# Shaping an antibody Fv against an Enterococcus fibronectin type-III domain protein

The target was a fibronectin type-III domain-containing protein from Enterococcus, possibly a single domain of it. Its binding site combined strands rich in charged residues with neighbouring loops, one of which presented a hydrophobic isoleucine.

Target sequence: MAPDAPSIEVTAGDGKVSYKLTDPSGASDITGYKILYRTGSAIFTEKEVTTKTGDISGLTNGSEYEFKAQTKNEIGYGKESAIVKITPTPA

Starting antibody: VH: EVQLVESGGGLVQPGGSLRLSCAASGFTIDNAYMHWVRQAPGKGLEWVASIYTDDGETSYADSVKGRFTISADTSKNTAYLQMNSLRAEDTAVYYCARFESVRVDEDGTTWLVLKYWGQGTLVTVSS VL: DIQMTQSPSSLSASVGDRVTITCRASQSISNRLAWYQQKPGKAPKLLIYSASILESGVPSRFSGSRSGTDFTLTISSLQPEDFATYYCQQLLQYPLTFGQGTKVEIK

Predicted starting complex, target first:
């Protein structure tokens, strides 16, 4: 079975967003994560990561971004988290 | 061995309906973006509709909104395009296509691109 | 909606010629641009994604570049098998708009 959804918390930075992922309850076979983000009506940009904390850089200050995440196991990427919104701000 | 095969094209009168199918093999359409792109005879490519099979979110070109419905049945590994209220300008070859995630940098960024296409099915809307 | 203006609409060239096709986006799309080749009676074939990255199996005579909202597909030395119609497509946001196409004819 593909995994259940993680949760994602985000913190605004200058041209970036810092994320923190929490594994779904009972998961033990996770091999990675995908961060999905967008602003406006864009197609989500995807970033594959192996760590539960990190930064997404190259973002536009003042633009509101939507973030969501998935967990991965040997079957593949599973359910998506809820969307969280955040706006990067200049230092 | 990834393959998309469209079917269901044919001749239909204006105002009629037709349902196209896109059967996938060599991969599952779970958590996938499936698309329909059409090409009128002698004309260019026009994106028609998309569905994300995980949550069922859909998008449509303005030219087909309210008349066409994209759907997917992951248990049959098949996407569909229900076309209602057909018009002469809907005459085209209809291609099924699928996004593939491709890596664009060393940081793990991936973008979605239309890598896999079917060979198309012809829909002719004529009296 | 993002409009993709592709030029020229057609061109004729000889084998060995350098061919350049341009596509302009009506607003910034970053590198979210793909190029396709389509031969008569066939489905489009992905050539280039992310404006400049060649798809696997595509000959190195094909290249893509970006300057702002202007995108260029170049065939460095045209071959007989390159007789086809070429399309750009923006992949930033829905609707996923294509350029109108460029028909390349061999003299």
């Amino acid at each position: 079975m593909a995994p259940d959804a993680p949760s994602i918390e985000v913190t605004a930075g200058d041209g970036k967003v810092s994320y923190k992922l929490t594994d779904p309850s009972g998961a033990s076979d996770i091999t990675g994560y995908k961060i999905l983000y967008r602003t406006g009506s864009a197609i989500f940009t995807e970033k594959e990561v192996t760590t539960k904390t990190g930064d997404i850089s190259g973002l536009t200050n003042g633009s509101e971004y939507e973030f969501k995440a998935q967990t991965k196991n040997e079957i593949g990427y599973g359910k998506e988290s809820a969307i969280v919104k955040i706006t990067p701000t200049p230092a | 061995e990834v393959q998309l095969v469209e079917s269901g094209g044919g001749l239909v009168q204006p105002g009629g309906s037709l349902r196209l199918s896109c059967a996938a093999s060599g991969f599952t359409i779970d958590n996938a973006y499936m698309h329909w792109v059409r090409q009128a005879p002698g004309k260019g490519l026009e994106w028609v509709a998309s569905i994300y099979t995980d949550d069922g979110e859909t998008s449509y070109a303005d030219s087909v909104k309210g008349r066409f419905t994209i759907s997917a049945d992951t248990s049959k590994n098949t996407a569909y395009l229900q076309m209602n209220s057909l018009r002469a300008e809907d005459t085209a070859v209809y291609y099924c296509a699928r996004f593939e995630s491709v890596r664009v940098d060393e940081d793990g960024t991936t973008w979605l691109v239309l890598k896999y296409w079917g060979q198309g099915t012809l829909v002719t809307v004529s009296s | 909606d993002i409009q993709m203006t592709q030029s020229p609409s057609s061109l004729s060239a000889s084998v060995g010629d350098r061919v350049t096709i341009t596509c302009r986006a009506s607003q910034s799309i970053s590198n979210r641009l793909a190029w396709y080749q389509q031969k008569p009676g066939k489905a489009p074939k992905l050539l280039i994604y992310s404006a400049s990255i060649l798809e696997s199996g595509v000959p190195s005579r094909f290249s893509g570049s970006r300057s702002g909202t202007d995108f260029t597909l170049t065939i460095s030395s045209l071959q007989p098998e390159d007789f086809a119609t070429y399309y750009c497509q923006q992949l930033l946001q829905y609707p996923l708009t294509f350029g109108q196409g460029t028909k390349v004819e061999i003299k």

All structures and binding outcomes here were computed, and none was checked by experiment. Numbering runs sequentially along each chain. Antibody residues are marked VH or VL, and unmarked residues belong to the target.

In the starting model, VH Gly108 and VH Thr110 in CDR-H3 paired their backbones with Glu48 and Glu46, while VH Arg103 formed a salt bridge with Glu48. VH Phe99, VL Tyr94 and VL Leu96 gathered around Ile43, and CDR-H2 faced Glu80.

## Mutant 1

As for VH Tyr52→Lys/VL Gln93→Arg, the antibody ended up with better predicted binding. In CDR-H2, VH Tyr52 had rested against Glu80 and hydrogen-bonded to it, whereas lysine formed a salt bridge. A positive charge plausibly suited a spot where VH Asp54 and VH Asp55 also lay near that glutamate. In CDR-L3, VL Arg93 lay against Ala42, as glutamine had. Neither mutation could be credited alone, and both were carried forward as the running best.

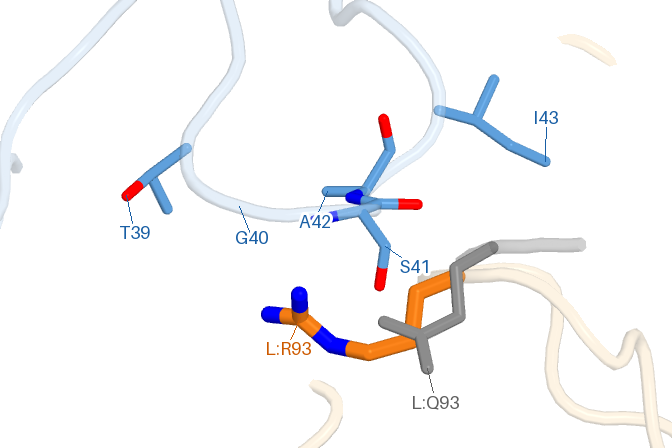
VL Gln93→Arg beside target residues Thr39 to Ile43, with the old side chain gray, the new one orange and the target blue. Only one of the repeated predictions is pictured each time, with dashes for its possible hydrogen bonds; some don't hold up in repeat predictions, and the text doesn't count them.

## Mutant 2

VH Arg103→Lys, applied to this antibody, yielded a binder predicted to match the running best. Lysine preserved the salt bridge from CDR-H3 to Glu48, and VH Asp107 gained contact with Lys47. Either positive side chain apparently served here. The arginine was retained.

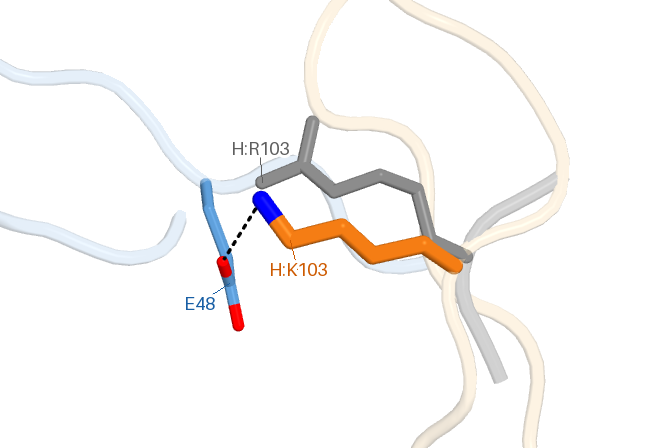
VH Arg103→Lys beside target Glu48.

## Mutant 3

Per the model, VH Trp111→Ile probably did not alter affinity. This CDR-H3 tryptophan had only grazed Thr45, and isoleucine made no lasting contact with the target. Elsewhere, VL Leu92 settled against Ala42. The large ring seemed to contribute little in this background, but replacing it offered nothing, so it stayed.

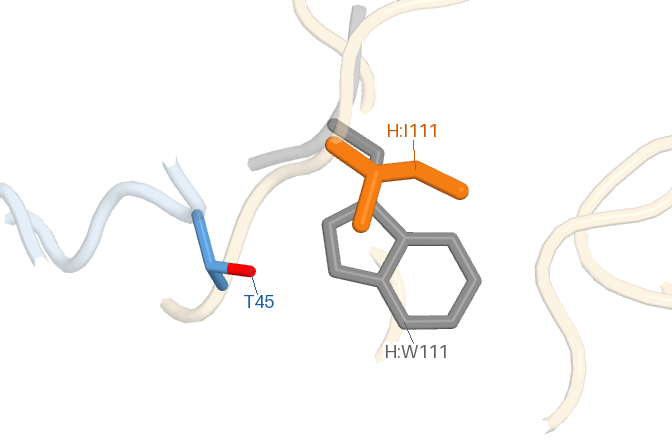
VH Trp111→Ile beside target Thr45.

## Mutant 4

In CDR-H3, VH Gly108→Phe left predicted binding as it was. The backbone hydrogen bond to Glu48 survived, the new ring lay against that residue, and VH Trp111 gained packing with Thr45. However, the salt bridge from VH Arg103 to Glu48 disappeared, so the gains and the loss may have cancelled. The mutation was not kept.

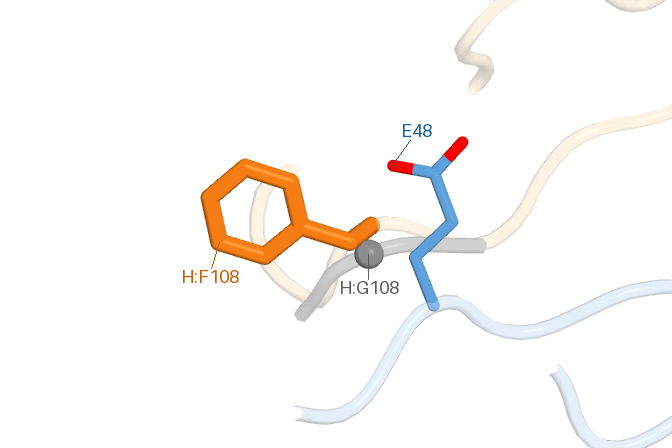
VH Gly108→Phe beside target Glu48.

## Mutant 5

With VL Leu96→Tyr, the antibody was predicted to grip the target far worse. This CDR-L3 leucine had been part of the hydrophobic cluster around Ile43. The mutant could not be placed reliably on the target, so its contacts could not explain the drop. One possibility was that the bulkier ring did not fit. Leucine stayed.

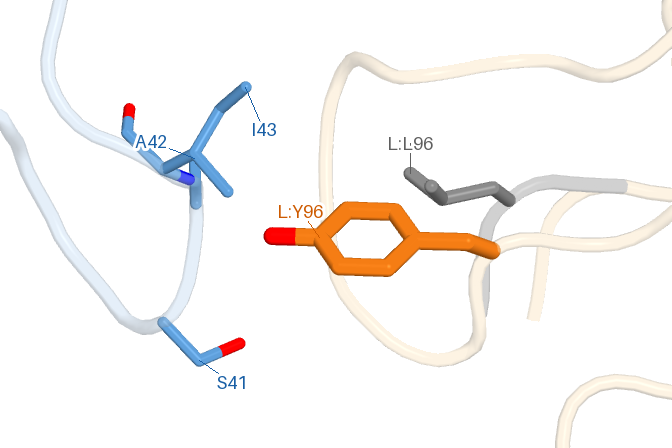
VL Leu96→Tyr with target Ser41, Ala42 and Ile43.

## Mutant 6

Once VH Asp54→Tyr/VL Arg93→Tyr was made, the antibody was expected to grip more loosely than the running best. VH Tyr54 removed a negative charge near Glu80, lay against Lys79 and Glu80, and hydrogen-bonded to the Glu80 backbone. VL Tyr93 kept the arginine's contact with Ala42 and reached Ser41 too. These seemingly favourable contacts did not explain the loss, and neither mutation could be blamed alone. Both were dropped.

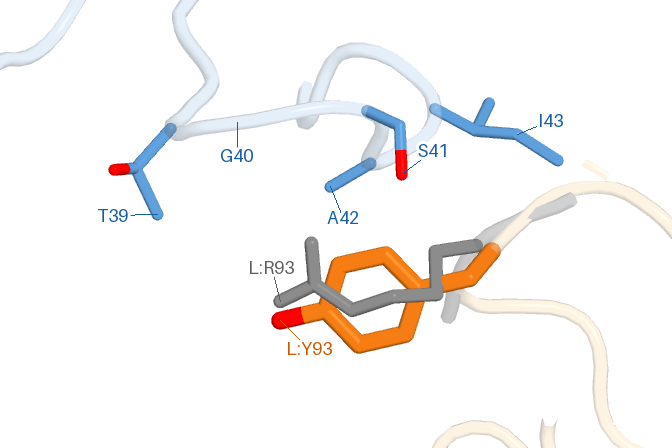
VL Arg93→Tyr beside target residues Thr39 to Ile43.

## Mutant 7

As for VL Leu96→Asp, predicted binding ended up about as good as before. Aspartate gave up most of the leucine's contact with Ile43. Meanwhile, VL Tyr94 gained a backbone hydrogen bond with Ser41 and VH Leu112 came against Glu46, perhaps compensating. Set beside the tyrosine result, this suggested that the position tolerated charge more readily than bulk. The running best was unchanged.

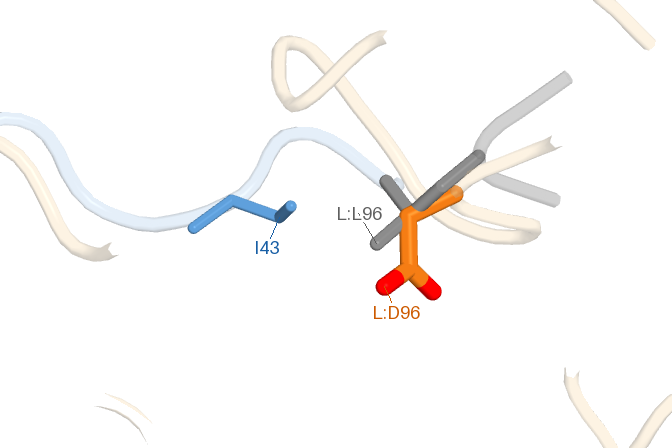
VL Leu96→Asp beside target Ile43.

## Mutant 8

VL Leu92→Ile yielded a binder computed to be equivalent to the running best. Both residues joined CDR-L3 to Ile43 through a hydrogen bond between backbones. Such a bond does not directly involve the side chain, which probably explained why swapping isomers mattered so little. Leucine was retained.

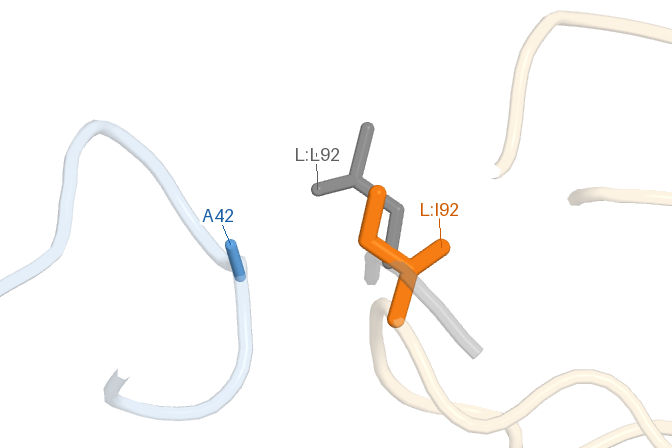
VL Leu92→Ile beside target Ala42.

## Mutant 9

Per the model, VH Thr110→Tyr probably boosted affinity, and by a large margin. Threonine had paired its backbone with Glu46, made a further hydrogen bond to that residue and rested against Glu48. Tyrosine lost the further bond but kept the backbone pairing and the Glu48 contact, while neighbouring VH Trp111 settled onto Thr45.

The broad ring may have covered the nonpolar stem of Glu48 better and helped seat CDR-H3 along the strand. Whatever the mechanism, the gain belonged to this mutation, which joined VH Lys52 and VL Arg93 in the new running best.

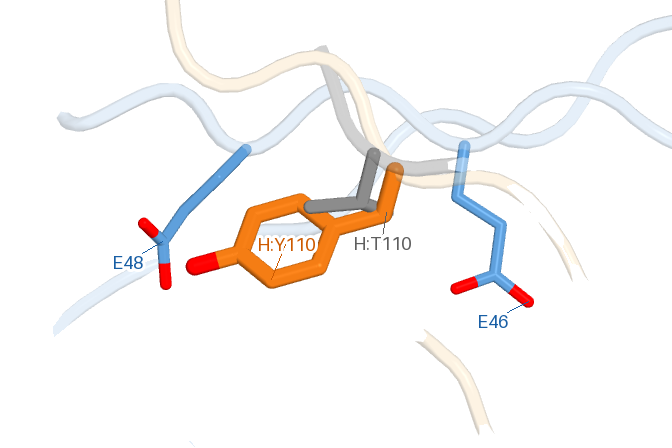
VH Thr110→Tyr beside target Glu46 and Glu48.

## Mutant 10

In CDR-H2, VH Lys52→His left modelled binding essentially unchanged. Lysine had formed a salt bridge with Glu80 but also sat near the like-charged Lys68. The shorter, mostly neutral histidine only brushed both, while VH Asn31 gained a hydrogen bond to Glu80. Less repulsion and the new bond may have offset the lost attraction. Lysine stayed.

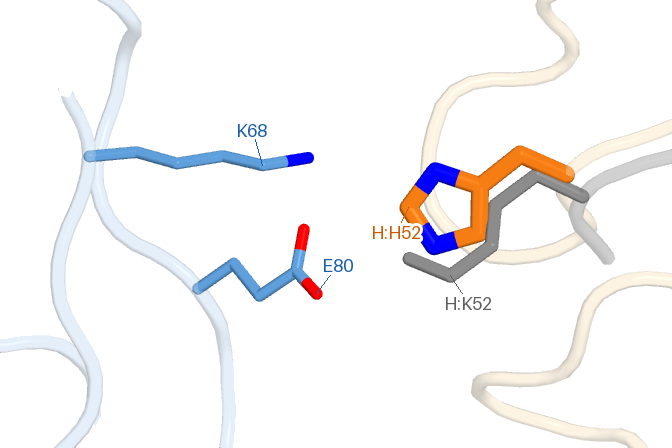
VH Lys52→His beside target Lys68 and Glu80.

## Mutant 11

With VH Thr109→Asn/VL Arg93→Tyr, the predicted grip was far worse. VH Thr109 in CDR-H3 had skimmed Thr45, Glu46 and Lys47. Asparagine no longer reached Thr45, and VH Trp111 lost its packing there too. VL Tyr93 again added Ser41 to the Ala42 contact. A shifted CDR-H3, the tyrosine or both could have been responsible, and the pair was discarded.

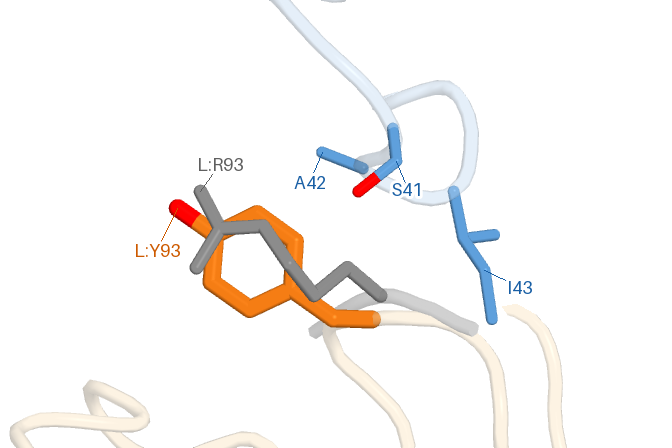
VL Arg93→Tyr beside target Ser41, Ala42 and Ile43.

## Mutant 12

Once VL Leu91→Val was made, the antibody was expected to hold about as tightly as the running best. Both residues made only marginal contact with Ile43, although VL Arg32 gained a hydrogen bond to the Ile43 backbone. A smaller aliphatic side chain seemed acceptable at this CDR-L3 position, but it was not adopted.

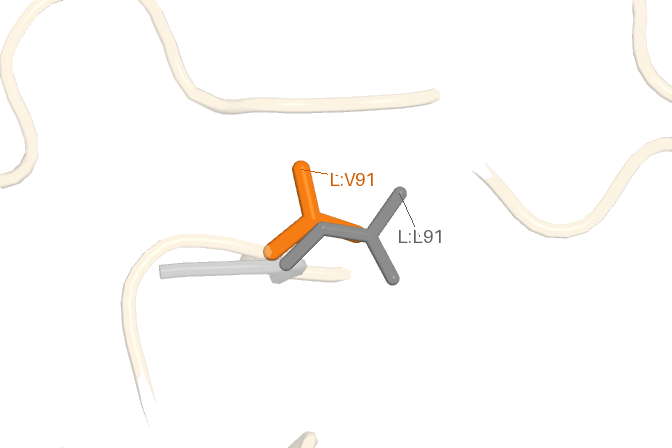
VL Leu91→Val, with no target residue near enough to be drawn.

## Mutant 13

As for VH Ser101→Tyr/VH Leu112→Arg, predicted binding ended up far worse. VH Tyr101 traded the serine's hydrogen bond to Glu46 for one to Glu48 and lay against Lys34 and Glu46. VH Arg112 exchanged the leucine's hydrophobic contact with Ile43 for a salt bridge to Glu46, bringing its charge close to the positive Lys34.

Elsewhere, VH Tyr110 hydrogen-bonded to Glu48, VL Arg32 bonded to the Ile43 backbone and VL Leu92 met Ala42. However, the salt bridges from VH Glu57 to Arg38 and from VH Arg103 to Glu48 vanished, as did VL Leu96's contact with Ile43. Together, these CDR-H3 mutations seemed to disrupt more than they supplied, and neither was kept.

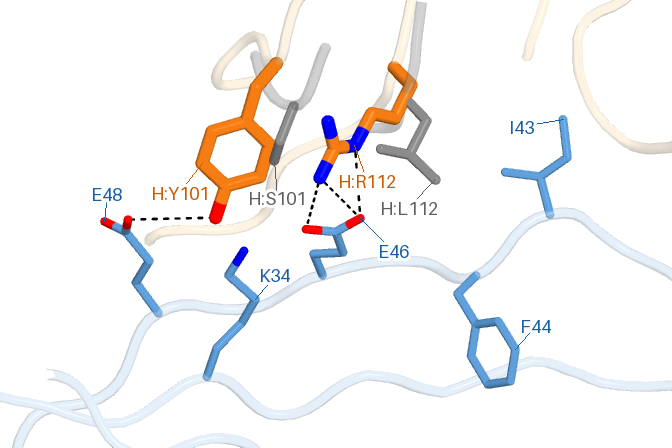
VH Ser101→Tyr/VH Leu112→Arg with target Lys34, Ile43, Phe44, Glu46 and Glu48.

## Mutant 14

VH Asn31→His/VH Arg103→His yielded a far looser binder in the model. In CDR-H1, VH His31 lay against Lys79, whereas asparagine had just grazed Gln70 and Gly78. VH His103 lost the Glu48 salt bridge and made no stable target contact, although VH Tyr110 gained a hydrogen bond to Glu48. Since lysine had been tolerated at VH 103, the missing charge was a plausible cause, but VH His31 could also have contributed. Both were set aside.

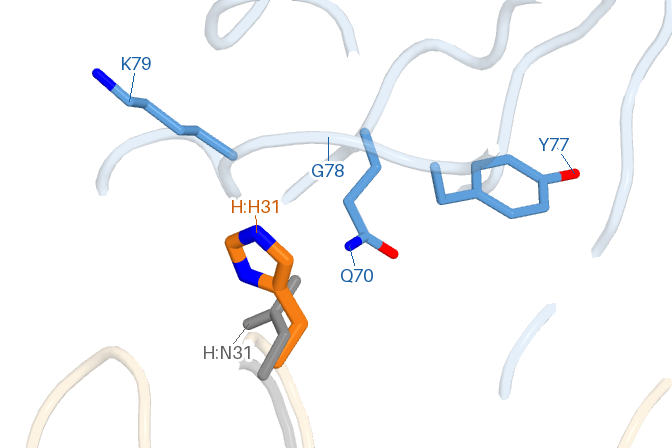
VH Asn31→His with target Gln70, Tyr77, Gly78 and Lys79.

## Mutant 15

In CDR-L3, VL Leu91→Pro probably lowered affinity, according to the model. Like leucine, proline hardly reached Ile43. Elsewhere, VL Leu96 lost its hold on Ile43 and VH Glu57 its salt bridge with Arg38, while VH Tyr110 gained a hydrogen bond to Glu48. Because valine had been tolerated, proline's constrained backbone seemed a likelier cause than its size. Leucine stayed.

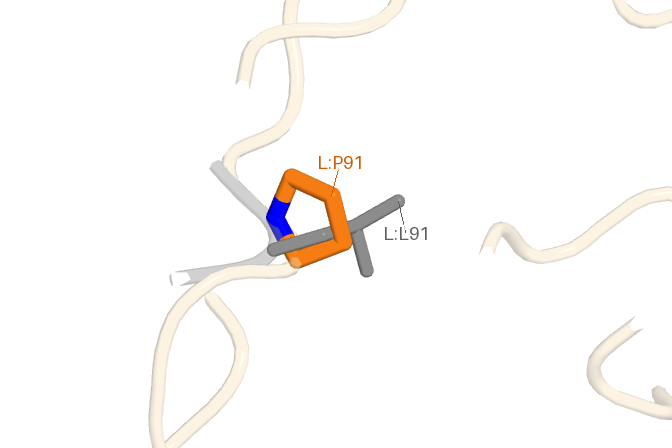
VL Leu91→Pro, with no target residue close enough to appear.

## Mutant 16

Across CDR-H1 and CDR-H3, VH Asn31→Thr/VH Asp107→Ser left predicted binding much as it was. VH Thr31 lost the asparagine's faint contact with Gln70 and Gly78. VH Ser107 kept the aspartate's backbone hydrogen bond to Lys47 and added another bond to it. That addition may have been worth little, since such polar groups can also bond to water. Neither mutation was carried forward.

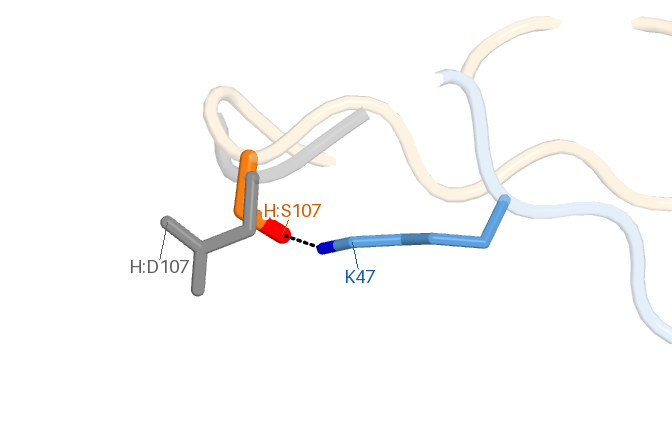
VH Asp107→Ser beside target Lys47.

## Mutant 17

With VL Arg93→Lys, the modelled grip stayed about the same. Arginine had rested on Ala42, whereas lysine only brushed Ser41, Ala42 and Ile43. Close packing here therefore seemed dispensable, at least with a flexible, positive side chain. Arginine was retained.

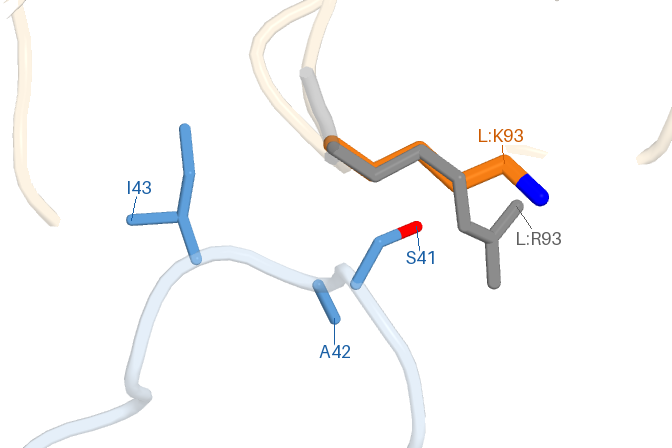
VL Arg93→Lys beside target Ser41, Ala42 and Ile43.

## The best design and what the target favoured

Mutant 9 was the best overall. It carried VH Tyr52→Lys/VH Thr110→Tyr/VL Gln93→Arg and was predicted to bind far better than the starting antibody.

Final sequence: VH: EVQLVESGGGLVQPGGSLRLSCAASGFTIDNAYMHWVRQAPGKGLEWVASIKTDDGETSYADSVKGRFTISADTSKNTAYLQMNSLRAEDTAVYYCARFESVRVDEDGTYWLVLKYWGQGTLVTVSS VL: DIQMTQSPSSLSASVGDRVTITCRASQSISNRLAWYQQKPGKAPKLLIYSASILESGVPSRFSGSRSGTDFTLTISSLQPEDFATYYCQQLLRYPLTFGQGTKVEIK

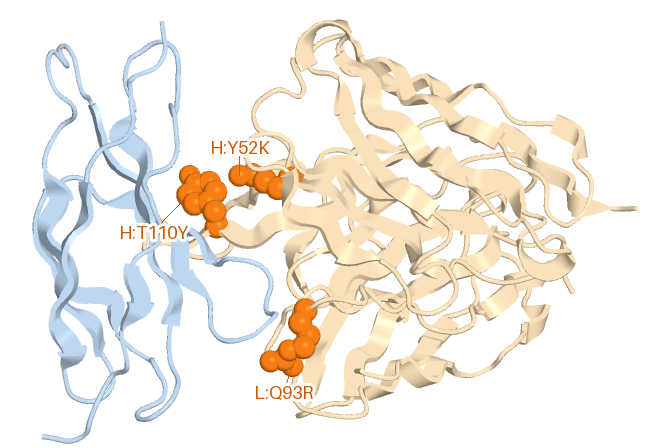
The final complex, with the target pale blue, the antibody pale orange and the side chains that differ from the start as orange spheres.

The predictions favoured a CDR-H3 that paired its backbone with Glu46 and Glu48 through VH 108 and VH 110. Tyrosine at VH 110, lying against Glu48, gave the only gain traceable to a single mutation. Arginine or lysine at VH 103 supplied a salt bridge to Glu48, which histidine did not.

Around Ile43, the favoured design kept the hydrophobic side chains of VH Phe99, VH Leu112, VL Tyr94 and VL Leu96, with a backbone bond from VL 92. VL 96 tolerated aspartate but not tyrosine, and VL 91 tolerated valine but not proline. At the charged patch, VH Glu57 met Arg38 and VH Lys52 met Glu80, although histidine at VH 52 did about as well. Arginine and lysine both suited VL 93.

The predictions disfavoured both pairs containing VL Tyr93, as well as VH Tyr101 with VH Arg112 and VH His31 with VH His103, without isolating any one culprit. All of those mutants made new contacts, so an added contact alone was a poor guide to predicted binding. The safer course appeared to be preserving the strand pairing, the positive charge beside Glu48 and the fit around Ile43.